# Mutating a nanobody against a putative pre-16S rRNA nuclease

Target, a putative pre-16S rRNA nuclease from an unclassified bacterium: MAKILAIDWGEKKSGLAISDKEARFSFAYALLPSVGLEKEIKKIVKLEEISTVVLGRPRNMDGSLGSQAEKVFKFAEILSKEVNIPIKYEDETGTSSLVKSQMIKEGLHPEKNKDLIDKRAAQLILEGYLNEQNN

Starting nanobody: QVQLQESGGGLVQAGGSLRLSCAASGTISYSNAMGWYRQAPGKEREFVAAITNTGFTNYADSVKGRFTISRDNAKNTVYLQMNSLKPEDTAVYYCAVFVLVPLAGKIKEYWGQGTQVTVSS

Predicted starting complex, target first:
């Protein structure tokens, strides 16, 4: 029984989501600066007893991996030196647009909740991963 | 502080259906999960189903295909539609809300008082 941490990595800020101890559901966790993020993730992994990190893997509109994915891979390499737990990937496409659509259905204004958009995008990455583990 | 009000339990014949409801009042952070657990006499409390604020659902294997969880985020209310009930589903059903505490990084748990579901053969 261990929690899973998902990261929606960005060049300036990264969204984080975390699961419950039995990996049954997810929460939007934090929005942190990407500078020095690997050190903060190390602290979170210890504090929350994280067993797996899931990184969102962006793809171009044609489905190919592009320069943004390469930056994520570079971050993953740095992070792997700080933590001794598995780092896995979850492909992401259109998560920000989906989050905005969901927020409007809930009566929230996406433009007034920009930090929540980024954190919730990480939550969707985690939920995609959890769904694959349950099937 | 979150308060939970459950309803919908009762006695039903095997093969029948019940719909449980649980309304949460008080202040809930945006990031939360709501769910149902159950406890039969002499057994440990077990997970039944959960749904997050984004609509992601998870079910115990024993209830998949028979139970459906849903929620109304505007009302902070979670529902459990229980179909094809079996005597083995007899238990006290507890509503739960899990809320991430932003500054502490901890998940707080809030529990209802429970509602009895009895399935007769």
């Amino acid at each position: 029984m261990a929690k899973i941490l998902a990261i929606d990595w960005g060049e300036k800020k990264s969204g984080l989501a975390i699961s419950d101890k039995e990996a049954r559901f997810s929460f939007a966790y934090a929005l942190l600066p990407s500078v020095g993020l690997e050190k903060e993730i190390k602290k979170i992994v210890k504090l929350e007893e994280i067993s797996t990190v899931v990184l969102g893997r962006p793809r171009n509109m044609d489905g190919s991996l592009g320069s943004q994915a390469e930056k994520v891979f570079k971050f993953a390499e740095i992070l792997s030196k700080e933590v001794n737990i598995p780092i896995k990937y979850e492909d992401e496409t259109g998560t920000s647009s989906l989050v905005k659509s969901q927020m409007i259905k809930e009566g929230l204004h996406p433009e007034k909740n920009k930090d929540l958009i980024d954190k919730r995008a990480a939550q969707l990455i985690l939920e995609g991963y959890l769904n694959e583990q349950n099937n | 502080q979150v308060q939970l009000q459950e309803s919908g339990g009762g006695l039903v014949q095997a093969g029948g259906s019940l719909r449980l409801s649980c309304a949460a009042s008080g202040t809930i952070s945006y990031s939360n999960a709501m769910g149902w657990y159950r406890q039969a006499p002499g057994k440990e409390r077990e997970f039944v189903a959960a749904i997050t604020n984004t609509g992601f659902t998870n079910y115990a294997d024993s209830v998949k295909g028979r139970f459906t969880i849903s929620r109304d985020n505007a009302k902070n209310t979670v529902y459990l539609q229980m179909n094809s009930l079996k005597p083995e589903d007899t238990a006290v059903y507890y509503c739960a809300v899990f809320v991430l505490v932003p500054l502490a990084g901890k998940i707080k748990e809030y529990w209802g008082q429970g509602t009895q579901v009895t399935v007769s053969s």

The site centers on target loop residues R24 and F25, a strand carrying F27, A28 and Y29, and a helix bearing R120, Q123 and E127. All structures and binding effects here are computed predictions, not measurements.

Numbering runs sequentially along each chain, and mutations are always in the nanobody. Each design is built on and compared with the reference, the best design so far.

## S31W

Q: What does S31W in CDR1 do?

A: Predicted affinity is lower. Serine touches target A28 and hydrogen-bonds to its backbone, whereas tryptophan finds no lasting partner. Binder N32 picks up target F27, but Y30 and F56 lose target L116 and L130, respectively. The lost hydrogen bond may contribute to the drop.

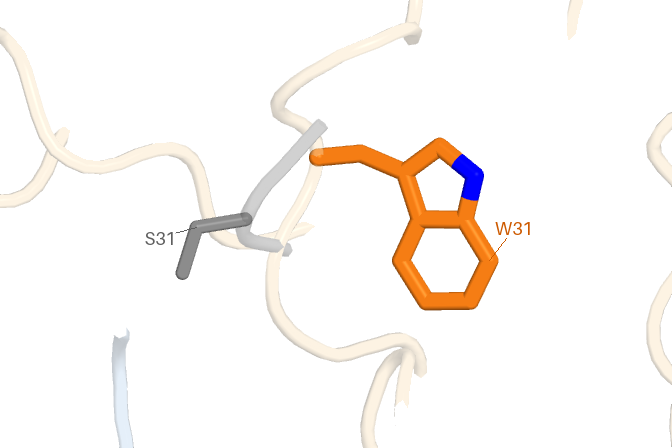
S31W, with the old binder laid onto the new pose and no target residue near enough to draw; close-ups show old side chains gray, new ones orange and target residues blue. Only one of the repeated predictions is pictured each time, with dashes for its possible hydrogen bonds; the text counts only contacts that most of the models share.

## F56N

Q: How does F56N in CDR2 fare?

A: Computed binding goes down. Phenylalanine lies against target F25, E127, L130 and N131. Asparagine keeps E127 and hydrogen-bonds to N131, but gives up the hydrophobic partners. A polar bond apparently cannot replace the ring's broad surface.

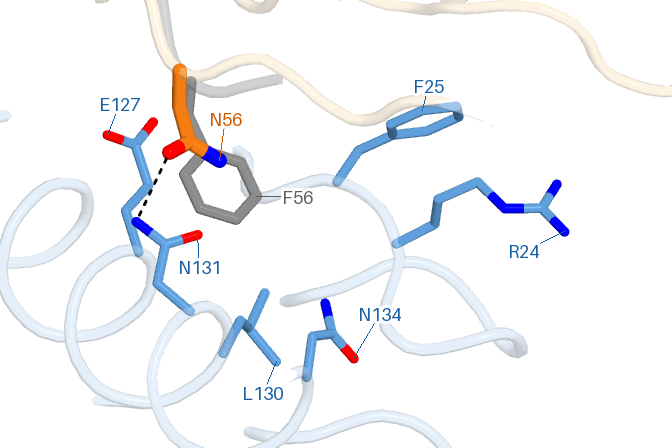
F56N with target F25, E127, L130 and N131.

## A33E + N58F

Q: What happens with A33E in CDR1 and N58F in CDR2?

A: Predicted affinity is far lower, and no reliable pose emerges. In the reference, A33 rests on target F25, while N58 touches target R24 and hydrogen-bonds to its backbone. Burying a charge beside F25 could be costly, as could losing that bond, but the effects cannot be separated.

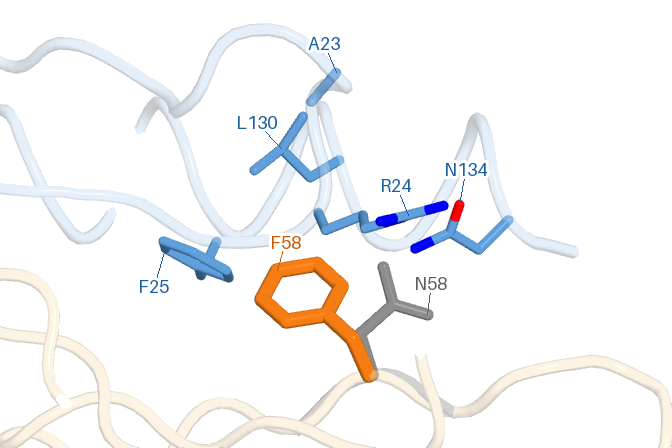
N58F, laid onto the earlier pose, with target R24 and F25.

## Y30F

Q: What follows from Y30F in CDR1?

A: Computed binding is about level. Tyrosine contacts target L116 and R120, hydrogen-bonding to the latter. Phenylalanine, lacking the hydroxyl, sits against L108 and L116 instead. The bond seems dispensable, or is offset by hydrophobic contact. Y30 stays.

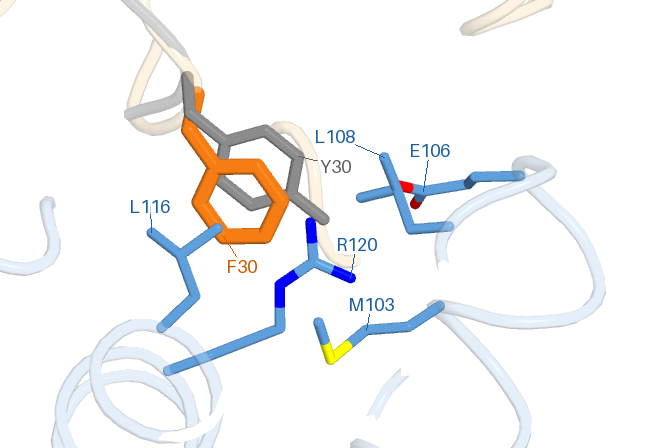
Y30F with target L108, L116 and R120.

## F98V

Q: How does F98V in CDR3 compare?

A: Predicted affinity hardly moves. Phenylalanine touches target F25 and F27, while the smaller valine reaches only F25. Gains elsewhere, including a backbone hydrogen bond from binder G105 to target E48, accompany losses such as N58's bond to target R24. These may balance out, and F98 remains.

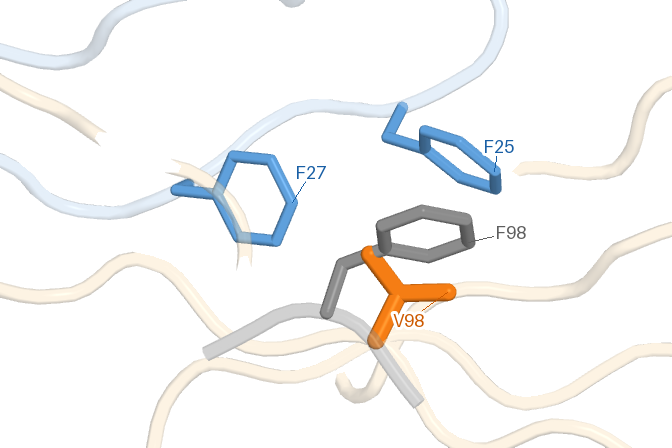
F98V with target F25 and F27.

## S31H + F98N

Q: What is the effect of S31H + F98N?

A: Computed binding goes down sharply, leaving no trustworthy pose. The mutations replace the serine bonded to target A28 and put a short polar amide where a ring met target F25 and F27. Either could be responsible, or both.

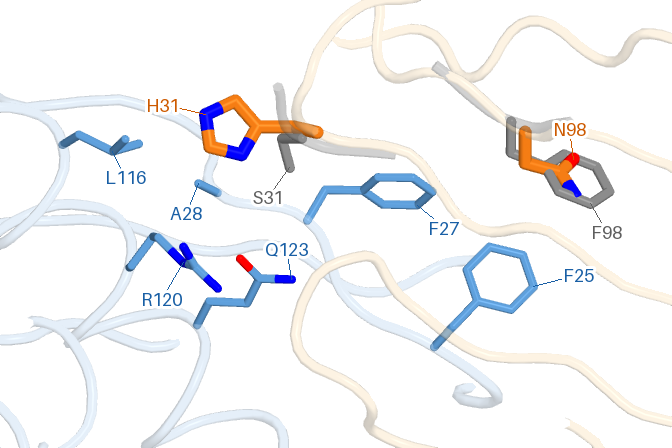
S31H + F98N with target F25, F27 and A28.

## S31L + F98K

Q: And S31L + F98K?

A: Predicted affinity is essentially unchanged, so the reference stands. Leucine only grazes target A28, without serine's hydrogen bond. Lysine keeps contact with target F25 and F27, plausibly through its long hydrocarbon stem. Losing S31 is therefore tolerated in this pairing, though the contacts do not show why.

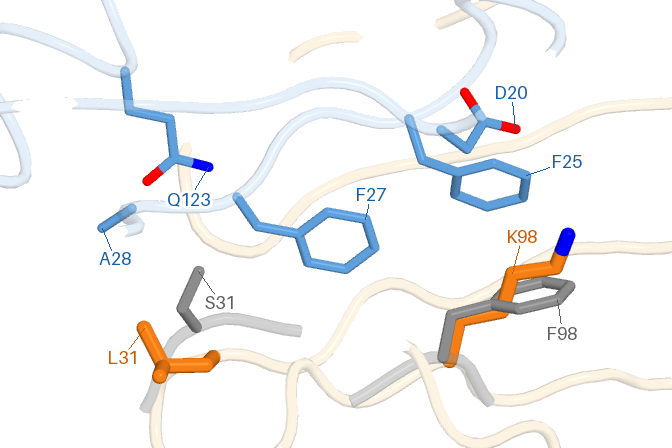
S31L + F98K with target F25, F27 and A28.

## S31V

Q: What does S31V do alone?

A: Computed binding goes down. Valine cannot reproduce serine's side-chain hydrogen bond to target A28 and makes no persistent contact. Together with S31W, this suggests that a small polar residue suits the strand edge, although S31L + F98K shows it is not indispensable.

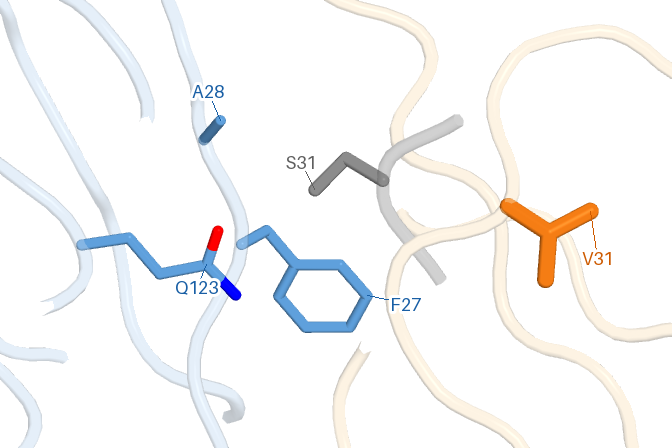
S31V with target F27, A28 and Q123.

## N53D

Q: How does N53D in CDR2 fare?

A: Predicted affinity is higher, and this design becomes the reference. Both residues hydrogen-bond to target Q123, and binder Y30 loses target L116, so contacts alone do not explain the gain. Aspartate's negative charge may suit nearby target R120, although no salt bridge is seen.

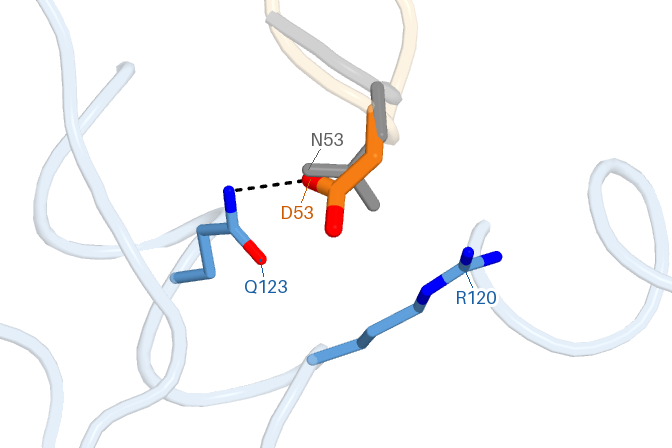
N53D with target R120 and Q123.

## V101E

Q: What comes of V101E in CDR3?

A: Computed binding holds steady. Neither side chain engages the target consistently, which probably explains why the added charge matters little. Framework K64 gains a hydrogen bond to the backbone of target N134, without evident benefit. V101 is kept.

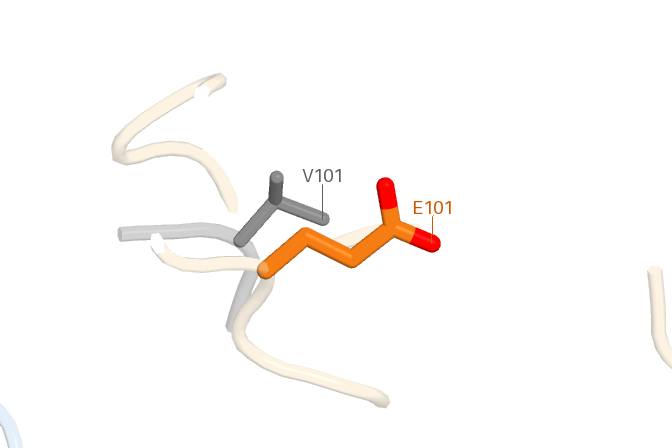
V101E, with no target residue near enough to draw.

## L103Y

Q: What happens with L103Y in CDR3?

A: Computed binding goes up, and Y103 joins the reference. Leucine has no stable contact. Tyrosine nestles against target Y29, I44 and L47, with backbone-mediated hydrogen bonds to Y29 and E48. Binder P102 now meets target Y29, and G105 makes a backbone hydrogen bond to E48. The ring probably anchors the loop on this hydrophobic patch between strand and helix.

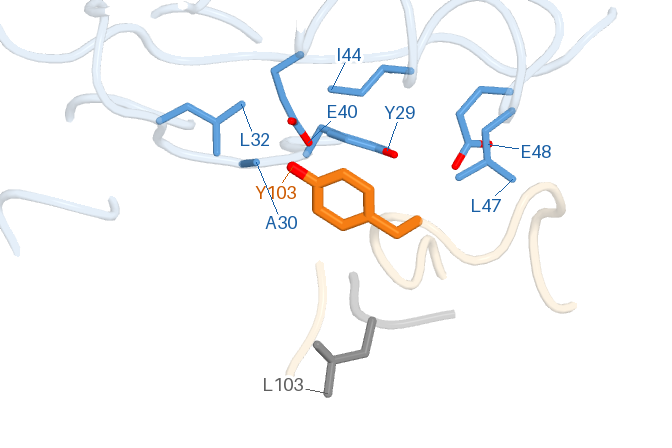
L103Y, with the old binder laid onto the new pose, beside target Y29, I44, L47 and E48.

## A50V + F56Y

Q: How does A50V + F56Y in CDR2 compare?

A: Predicted affinity is higher, and both mutations carry forward. Valine, like alanine, contacts target F25 but offers more hydrophobic surface. In the outgoing reference, F56 touches only target E127, whereas tyrosine also reaches N131, a polar neighbor that may suit its hydroxyl. Binder A33 loses target F27. Neither mutation can be credited alone.

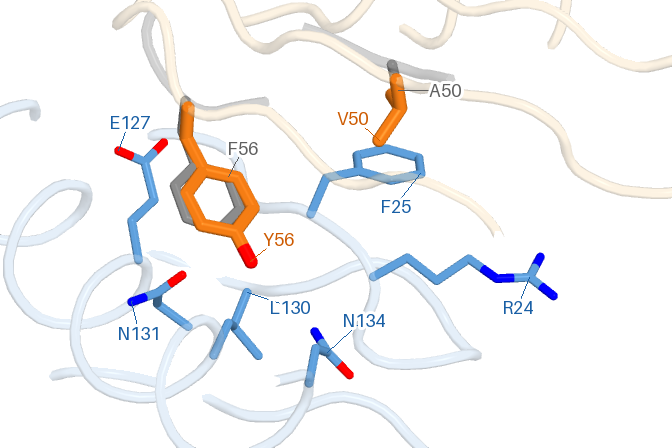
A50V + F56Y with target F25, E127 and N131.

## Y103W

Q: What does Y103W do?

A: Computed binding stays much the same. Tryptophan retains target I44, L47 and the backbone hydrogen bond to Y29. It trades packing on Y29 for L32 and loses the bond to E48. The patch seems to accept either aromatic, and Y103 remains.

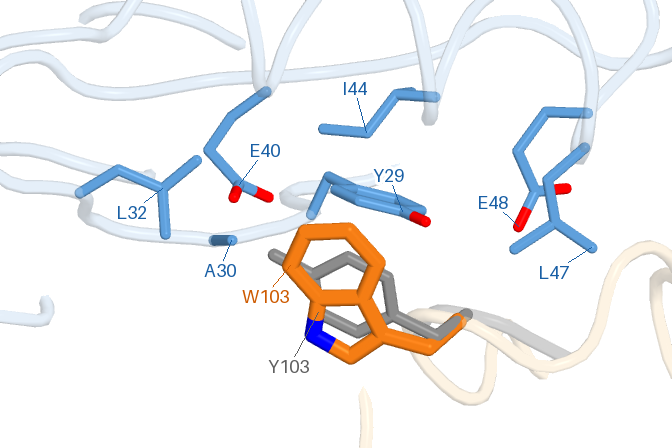
Y103W with target Y29, L32, I44, L47 and E48.

## L100I

Q: What follows from L100I in CDR3?

A: There is no appreciable change in predicted affinity. Both isomers contact target I18, F27 and Y29, although binder Y103 stops packing against Y29. Hydrophobic bulk probably matters more here than branching. L100 stays.

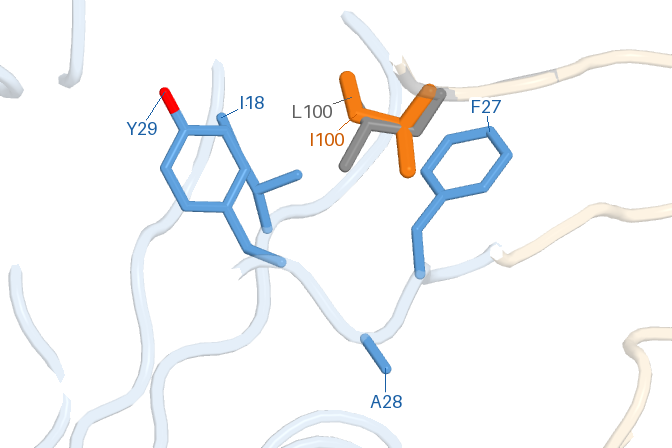
L100I with target I18, F27 and Y29.

## K106T

Q: How does K106T in CDR3 fare?

A: Computed binding is about the same. Lysine and threonine each merely brush target K3 and E48, so the charge appears to contribute little. The reference keeps K106.

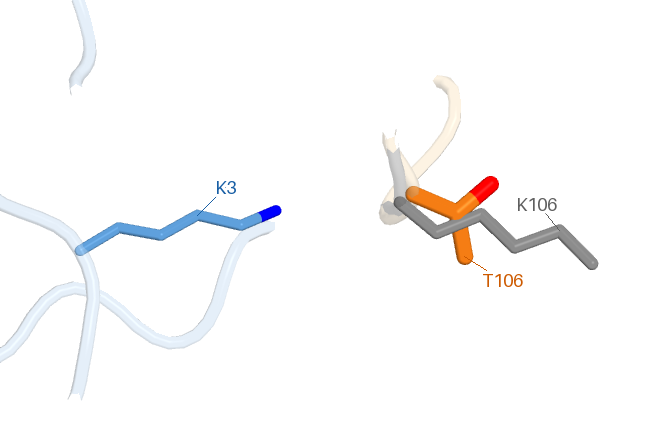
K106T with target K3.

## What this target wants

The best design carries A50V + N53D + F56Y + L103Y. Its predicted affinity is far higher than the starting nanobody's, and its interface is modelled with confidence.

Final sequence: QVQLQESGGGLVQAGGSLRLSCAASGTISYSNAMGWYRQAPGKEREFVAVITDTGYTNYADSVKGRFTISRDNAKNTVYLQMNSLKPEDTAVYYCAVFVLVPYAGKIKEYWGQGTQVTVSS

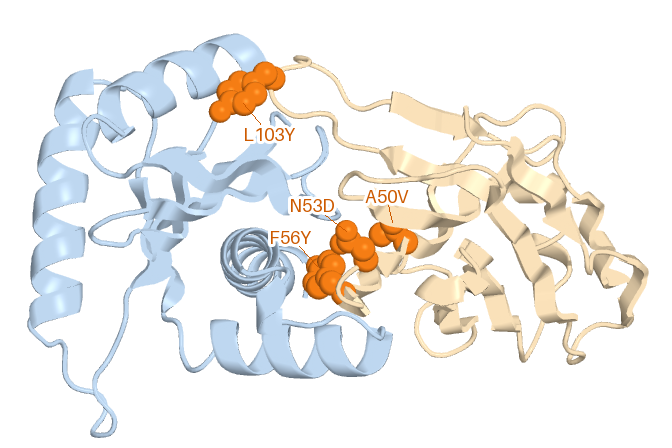
The final complex, with the target pale blue, the binder pale orange and side chains that differ from the start as orange spheres.

The predictions favor nonpolar cover for target F25, F27 and Y29, supplied by binder A33, V50, F98, L100, P102 and I107. Position 100 accepts leucine or isoleucine, and position 98 tolerates valine or, alongside S31L, lysine. They also favor aromatics at two places: tyrosine or tryptophan at 103, against target I44 and L47, and a ring at 56, against target E127 and N131.

Small polar side chains complete the modelled interface. Binder S31 and N58 hydrogen-bond to the backbones of target A28 and R24, while T52 and T54 bond to target E127. At 53, facing target Q123, aspartate is preferred to asparagine. The substitutions tried at 30, 101 and 106 make little difference.

The predictions argue against tryptophan or valine at 31, asparagine at 56, and the pairs A33E + N58F and S31H + F98N.